# Mutating a minibinder against a CesT family chaperone

The target was a CesT family type III secretion system chaperone from *Ottowia thiooxydans*.

Target sequence: MKPAILADHPGFQRLVDSLGCPLVLSTPRSFDLVFEGGLPVTVSLHPNDLEVAIDVWCYDAAPHKAQVRRNIVKSLLMLNHAALTEQAVRIGMDSRGLILLHGSQVLEGLQGTSFLNWLTQLVEQGRRIRTLLNTYEEEPDSQTRAAHPRGALLH

Starting binder sequence: PTIEEFFKALEELYDILEDALEDAEEHKGDEEPPKFSPEEIDEIAEWVNKGLEIVYEYALSGKEPDEEELEYVYNKMLELIEKYRGR

A model of the two together, with the target as the first chain:
Amino acid sequence: MKPAILADHPGFQRLVDSLGCPLVLSTPRSFDLVFEGGLPVTVSLHPNDLEVAIDVWCYDAAPHKAQVRRNIVKSLLMLNHAALTEQAVRIGMDSRGLILLHGSQVLEGLQGTSFLNWLTQLVEQGRRIRTLLNTYEEEPDSQTRAAHPRGALLH
Amino acid sequence: PTIEEFFKALEELYDILEDALEDAEEHKGDEEPPKFSPEEIDEIAEWVNKGLEIVYEYALSGKEPDEEELEYVYNKMLELIEKYRGR
């Protein structure tokens, strides 16, 4: 399948073009990337057409027992402590138990270099969040560990 | 300690704080006093906040924690966990 680009949004198209590589769109308004360290990333255009969002898929909590998942949610609340975040980033868990780091910026004035710097910063933040959440990993006798997020596959 | 061990200790102390706050709300004005005094809750909250700052600077800013500060705050959190565990 050839990549599809949202043709009616020149600003978003410019950001896509700034990456300088072929992309596979998951929808007309989003595309996926994989960075070093194996973290999938989804870049999407907000429905209002004014903002671009980046989701970094940090951790898969779905394999854990319910009590462990509840503890993971508590950790997310700790990490989301509102008084410490001024970058409009949030950490959440979707309905499938996949944990993402979400950031958004106004698209107007966002240049390719500044977009790539922001993307890199969020990916690094996501890797560090994964490191913190690795505290929930245990040596399974017969179970597959949640070693990589599945979010990119769901787009 | 590693940042992972630090985070685990922080999570445990945070749980103790949340339980203490829930208990205080549930026994507000009751015959039975809460399990924690306001002073004890403030102590726990102080060190939870210090731990949160270290973790947030690491996660969001990429700042590697100072090893001596990390150990000092970690040991304080462990002291409080031991003091208040199972109360």

All structures and binding outcomes here were computed from models of the complex, not measured.

## 1. Y14M + A59Y

In the starting binder, Y14 on helix 1 rested against target M78, and A59 on helix 2 made a backbone hydrogen bond to target R128. The double mutant came out behind in the prediction, leaving the starting design as the baseline.

The model could not place this mutant reliably. A lost aromatic contact or crowding by the new tyrosine might have been responsible.

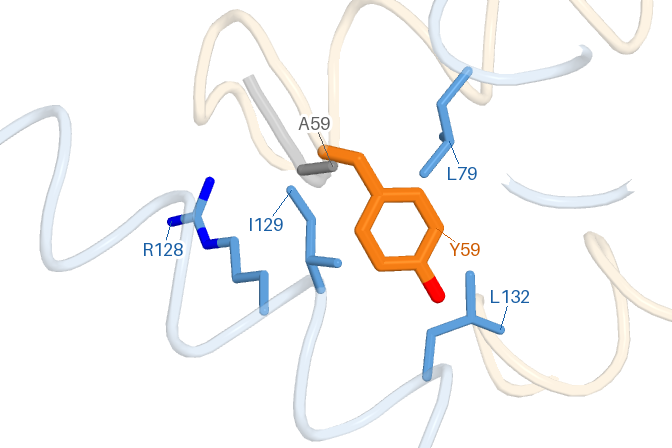
A59Y, with the old side chain in gray, the new one in orange, and target L79, R128, I129 and L132 in blue. Each close-up shows one of several predicted models, with close polar atoms joined by dashes; the text goes by what most predictions agree on, which may be fewer bonds.

## 2. E4Y + E11N

Both mutations removed a negative charge from helix 1, where E4 touched target T131 and E11 hydrogen-bonded to target S75 and Y136. The modelled interaction stayed about as strong, and neither mutation was kept.

Y4 only grazed target T131 and T135, while N11 held on to S75 but lost Y136. A new salt bridge between binder E18 and target K74 may have offset those losses.

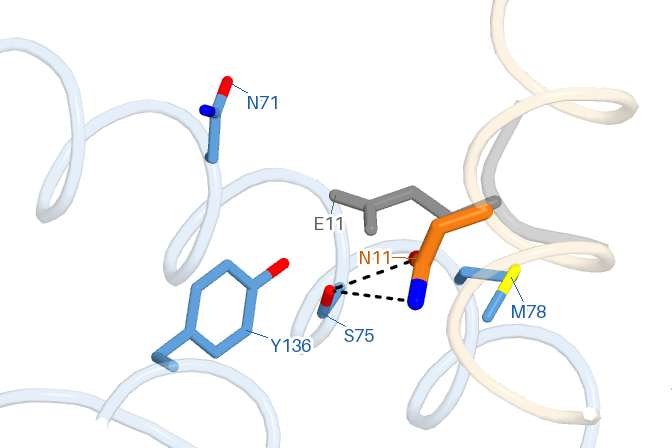
E11N beside target N71, S75, M78 and Y136.

## 3. F7Q

Glutamine replaced a helix 1 phenylalanine that nestled among target S75, M78, L79 and L132. This mutation was predicted to destabilize the complex severely and was discarded.

No dependable bound structure emerged. The target patch is largely hydrophobic, so a flexible, polar amide was probably a poor substitute for the ring that covered it.

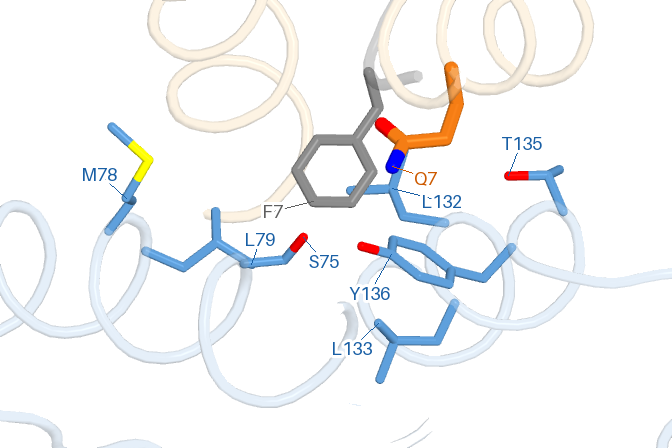
F7Q among target S75, M78, L79 and L132.

## 4. L60F

L60 on helix 2, which made a backbone hydrogen bond to target Q125, became phenylalanine. By the model, the mutant was more likely to bind, and it became the baseline.

F60 preserved that bond and settled against target A83, Q87, V89, I91, Q125 and I129. The larger ring apparently filled a partly hydrophobic pocket that leucine had left underused. Nearby, binder Y58 reached target T131, and binder E64 formed a salt bridge with target R128, although binder A59 lost its bond to that arginine.

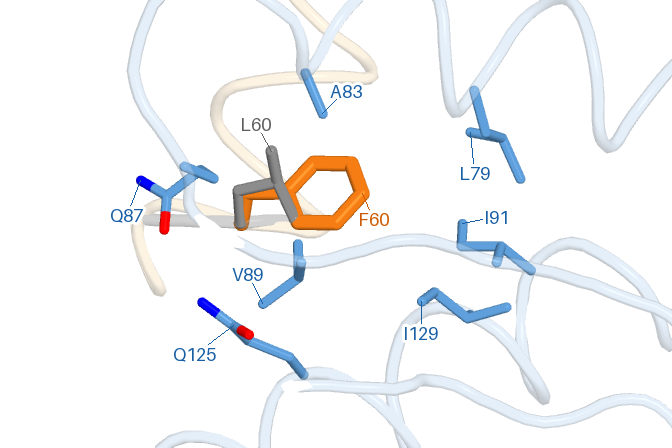
L60F with target A83, Q87, V89, I91, Q125 and I129.

## 5. E18D + F60N

This mutant shortened E18, the helix 1 salt-bridge partner of target K74, and put asparagine in place of the F60 ring beside target V89 and I129. It fell far behind in the prediction, so the baseline stood.

Its placement was too uncertain to read contacts from. Emptying the pocket seemed the likelier cause, though this pair alone could not separate the two mutations.

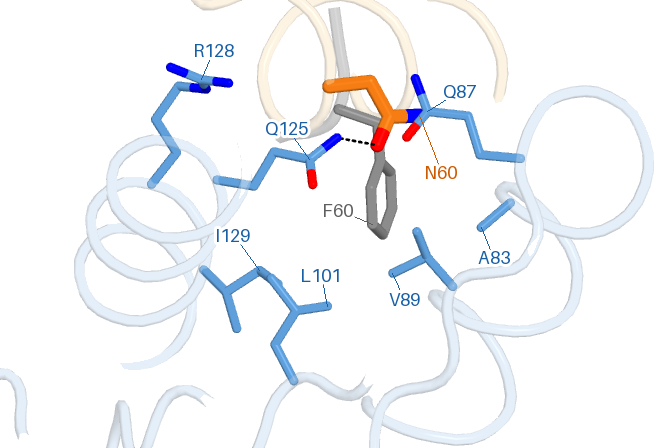
F60N near target A83, Q87, V89, Q125 and I129.

## 6. E18D

Here the glutamate paired with target K74 was shortened on its own. Expected affinity hardly moved, and the baseline kept E18.

D18 made no lasting contact with the target, suggesting that the salt bridge was dispensable, as exposed ones often are. This also pointed to F60N as the source of the previous mutant's large drop.

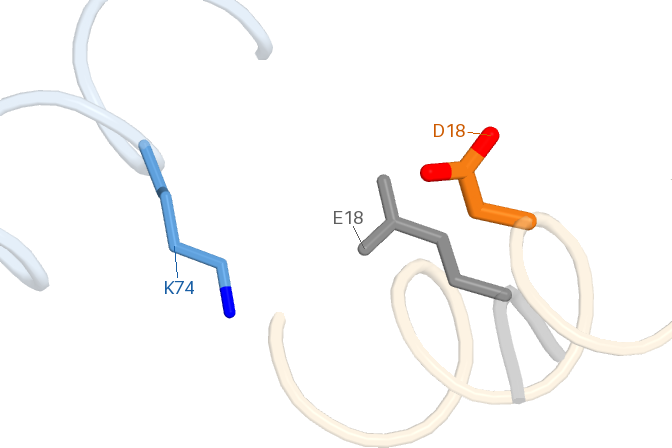
E18D and target K74.

## 7. K8R

K8 on helix 1 only brushed target T135 before it was exchanged for arginine. The modelled interaction got stronger, and K8R joined L60F in the baseline.

R8 formed a salt bridge with target E139. Since the charge was unchanged, the benefit probably came from geometry: arginine reaches slightly farther than lysine, and its flat guanidinium group pairs well with a carboxylate.

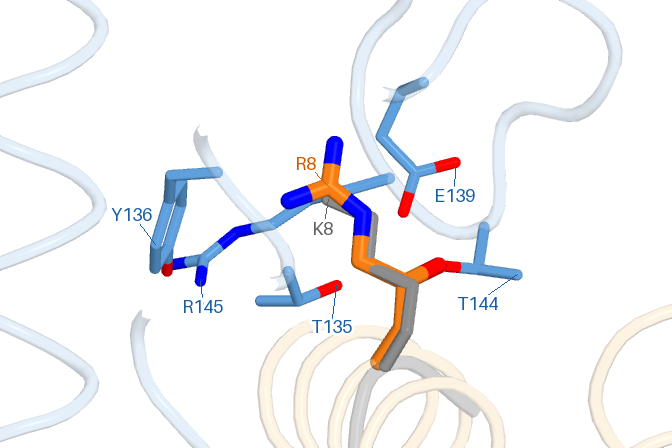
K8R alongside target T135, Y136 and E139.

## 8. F7T + E18I

On helix 1, threonine replaced the F7 ring that lay against target S75, M78, L79 and L132, and isoleucine replaced E18, the partner of target K74. The pair was expected to reduce affinity sharply and was dropped.

The model found no convincing arrangement for the complex. Losing the E18 salt bridge had been tolerated before, whereas losing F7 had not, so suspicion fell mainly on threonine being too small and polar for the hydrophobic patch.

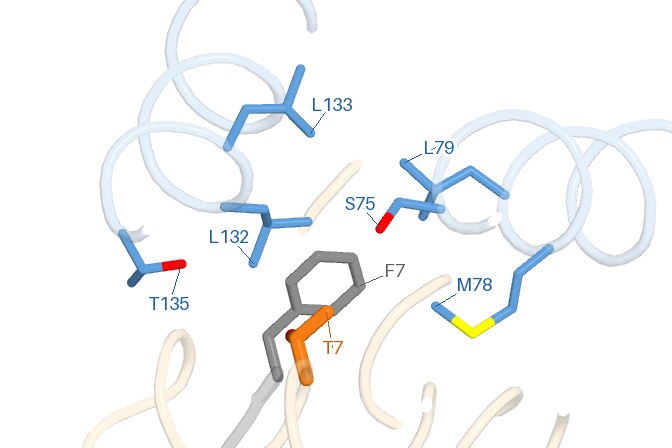
F7T facing target S75, M78, L79 and L132.

## 9. Y14I + Y56W

Two tyrosines changed together: Y14, which leaned on target M78, and Y56 on helix 2, which touched target A82 and hydrogen-bonded to target Q87. The model rated this mutant less likely to bind, so both tyrosines stayed.

I14 still met M78, while W56 lay against target H81 and A82 and bonded to the M78 backbone instead of Q87. Binder F60 gained target A82, but binder F7 and L10 lost target L79 and M78, respectively. Tryptophan's bulk or the smaller residue at position 14 may have disturbed the fit of helix 1.

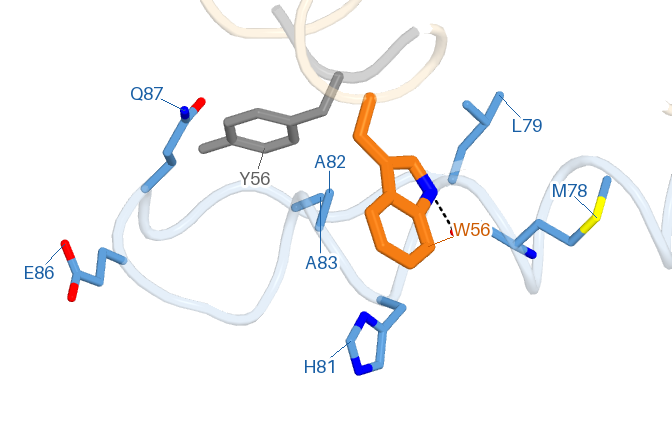
Y56W with target M78, H81, A82 and Q87.

## 10. F60E

Glutamate took the place of F60, whose ring sat among target A83, Q87, V89, Q125 and I129. The modelled interaction became far weaker, and the mutation was rejected.

There was no trustworthy structure to inspect. Burying a charge in a partly hydrophobic pocket is costly, which, together with the loss of the ring, probably explained the result.

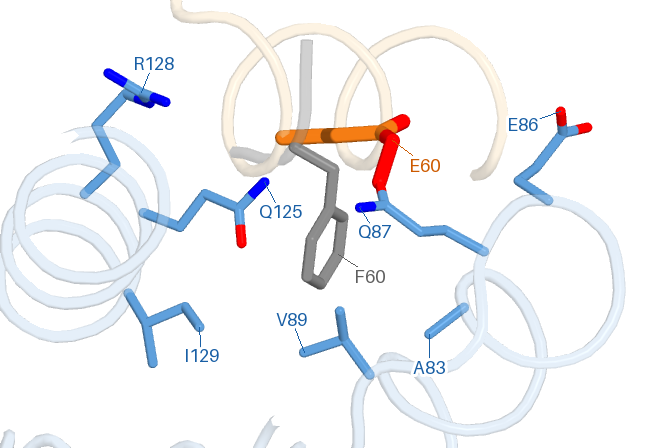
F60E amid target A83, Q87, V89, Q125 and I129.

## 11. E11D + F60L

E11, hydrogen-bonded to target S75 and Y136, was shortened, while F60 in the pocket by target V89 reverted to leucine. In the prediction, this combination finished far behind the baseline and was set aside.

D11 retained the hydrogen bonds but no longer lay against Y136. L60 kept its backbone bond to target Q125 and touched target L84, yet gave up the ring's pocket contacts. Target R128 regained binder A59 while losing binder G62 and E64. The reversion plausibly undid the gain from L60F, though E11D may have contributed.

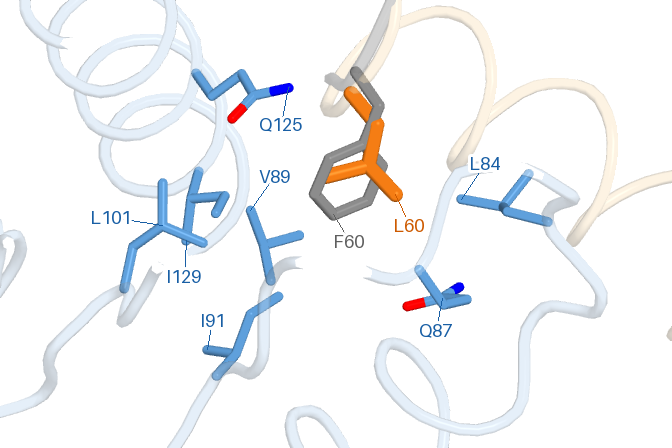
F60L beside target L84, Q87, V89, Q125 and I129.

## 12. Y14F + Y56F

This pair removed the hydroxyl groups from Y14, next to target M78, and Y56, next to target A82 and Q87. It was predicted to destabilize the complex and was not carried forward.

F14 stayed on M78, and F56 touched target A82, A83, E86 and Q87 but could not hydrogen-bond to Q87. That missing bond may have mattered, although neither hydroxyl was removed alone.

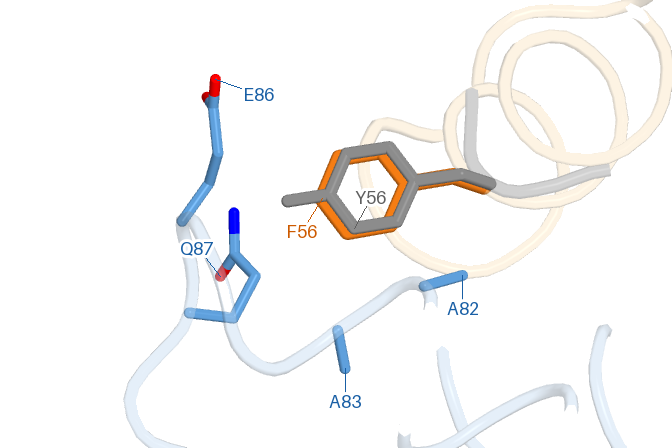
Y56F against target A82, A83, E86 and Q87.

## 13. A59I

Isoleucine added bulk at A59, which had only glancing contact with target Q125, R128, I129 and L132. By the model, binding was about as likely as before, and alanine remained.

I59 pressed against I129 and L132 and made a backbone hydrogen bond to R128, while binder I3 also reached L132. However, binder F7 lost target S75, binder F60 lost I129, and binder Y58 lost its bond to R128. The gains and losses seemed to cancel.

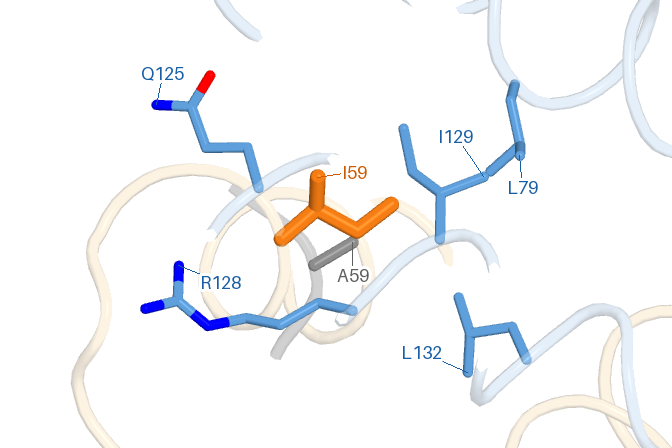
A59I among target Q125, R128, I129 and L132.

## 14. E12D

E12 on helix 1, which had no persistent partner on the target, was shortened to aspartate. The prediction came out roughly level, leaving the baseline unchanged.

D12 found no partner either. Little effect made sense for a mutation that preserved charge at a position outside the main contacts.

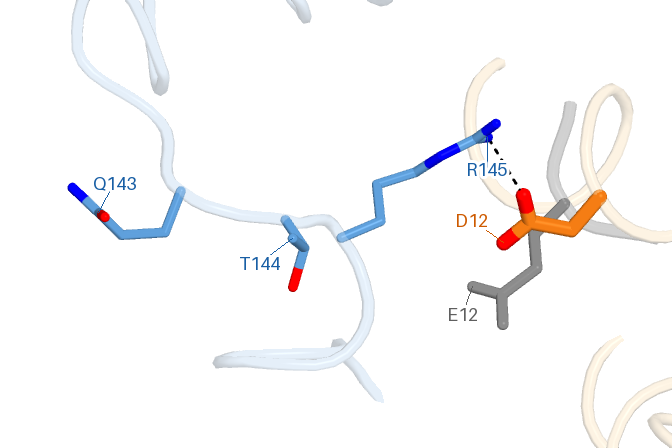
E12D with target Q143, T144 and R145.

## 15. E11V + L52Q

Valine replaced E11, which hydrogen-bonded to target S75 and Y136, and glutamine replaced L52 on helix 2, which touched target M78. Together they were expected to enhance affinity, and both entered the baseline.

V11 merely skimmed target S75, M78 and Y136, while Q52 maintained the M78 contact. These contacts did not explain the gain. Removing a charge beside the hydrophobic patch might have helped, but neither mutation could be credited separately.

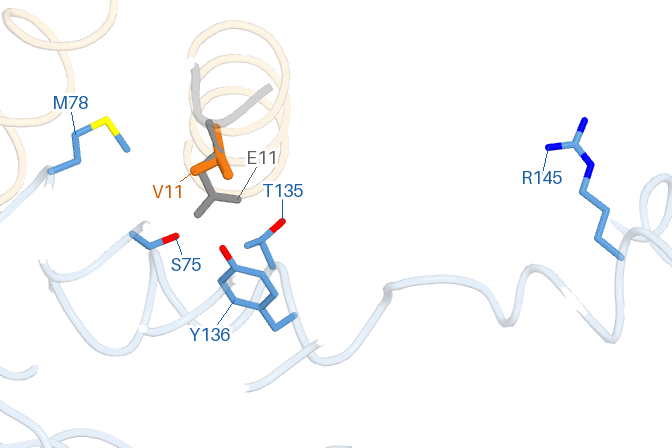
E11V near target S75, M78 and Y136.

## 16. L10T + R85G

L10 on helix 1, in contact with target M78, became threonine, and R85, a loop residue with no regular target contact, became glycine. This mutant came out ahead in the prediction, and both mutations were kept.

T10 still touched M78, and G85 remained unengaged. Binder I3, R8 and V11 gained contact with target L132, T135 and S75, respectively. Meanwhile, binder V55 left L132, the F60 ring drew away from target Q125, and binder E64 lost its salt bridge to target R128. The binder may have settled slightly differently, but the cause of the gain was unclear.

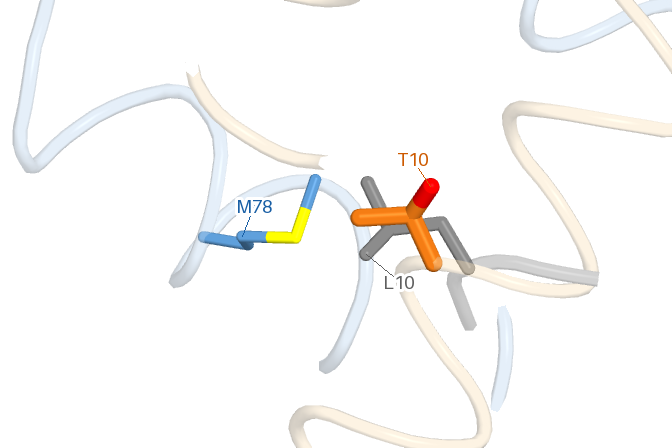
L10T next to target M78.

## The resulting design

The best design was mutant 16, which carried K8R + L10T + E11V + L52Q + L60F + R85G. It was far more likely to bind than the starting design, by the model, and its interface was predicted with confidence.

Final binder sequence: PTIEEFFRATVELYDILEDALEDAEEHKGDEEPPKFSPEEIDEIAEWVNKGQEIVYEYAFSGKEPDEEELEYVYNKMLELIEKYGGR

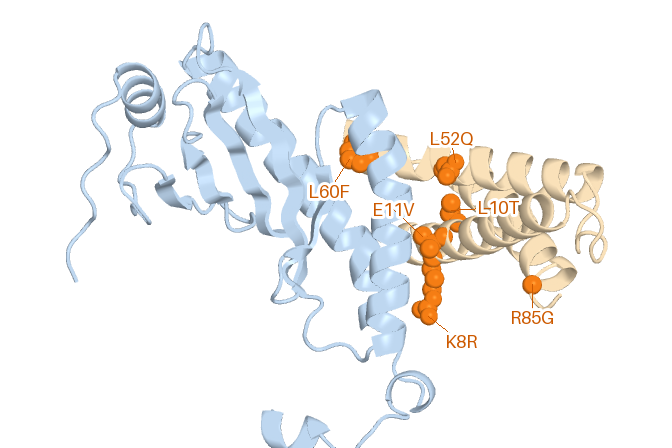
The final complex, with the target in pale blue, the binder in pale orange, and side chains that differ from the start as orange spheres.

## What this target wants from a binder

The predictions favored a phenylalanine anchor on each contacting helix. Binder F7 covered the hydrophobic patch at target M78, L79 and L132, while binder F60 occupied the pocket lined by target A82, A83, Q87, V89 and I91. Every mutant that replaced either ring fell far behind.

Around these anchors, binder T10, V11, Y14 and Q52 surrounded target M78, and binder Y56 hydrogen-bonded to its backbone. Keeping both tyrosines looked preferable, although they were only mutated in pairs. The binder backbone at positions 58 to 60 bonded to target R128 and Q125, and alanine sufficed at position 59.

At the edge, the predictions favored arginine at binder position 8, opposite target E139. Binder D15 paired with target K74 but was never varied, while the polar contacts of binder E11 and E18 appeared dispensable. Above all, the predictions argued against smaller, polar or charged side chains at binder positions 7 and 60.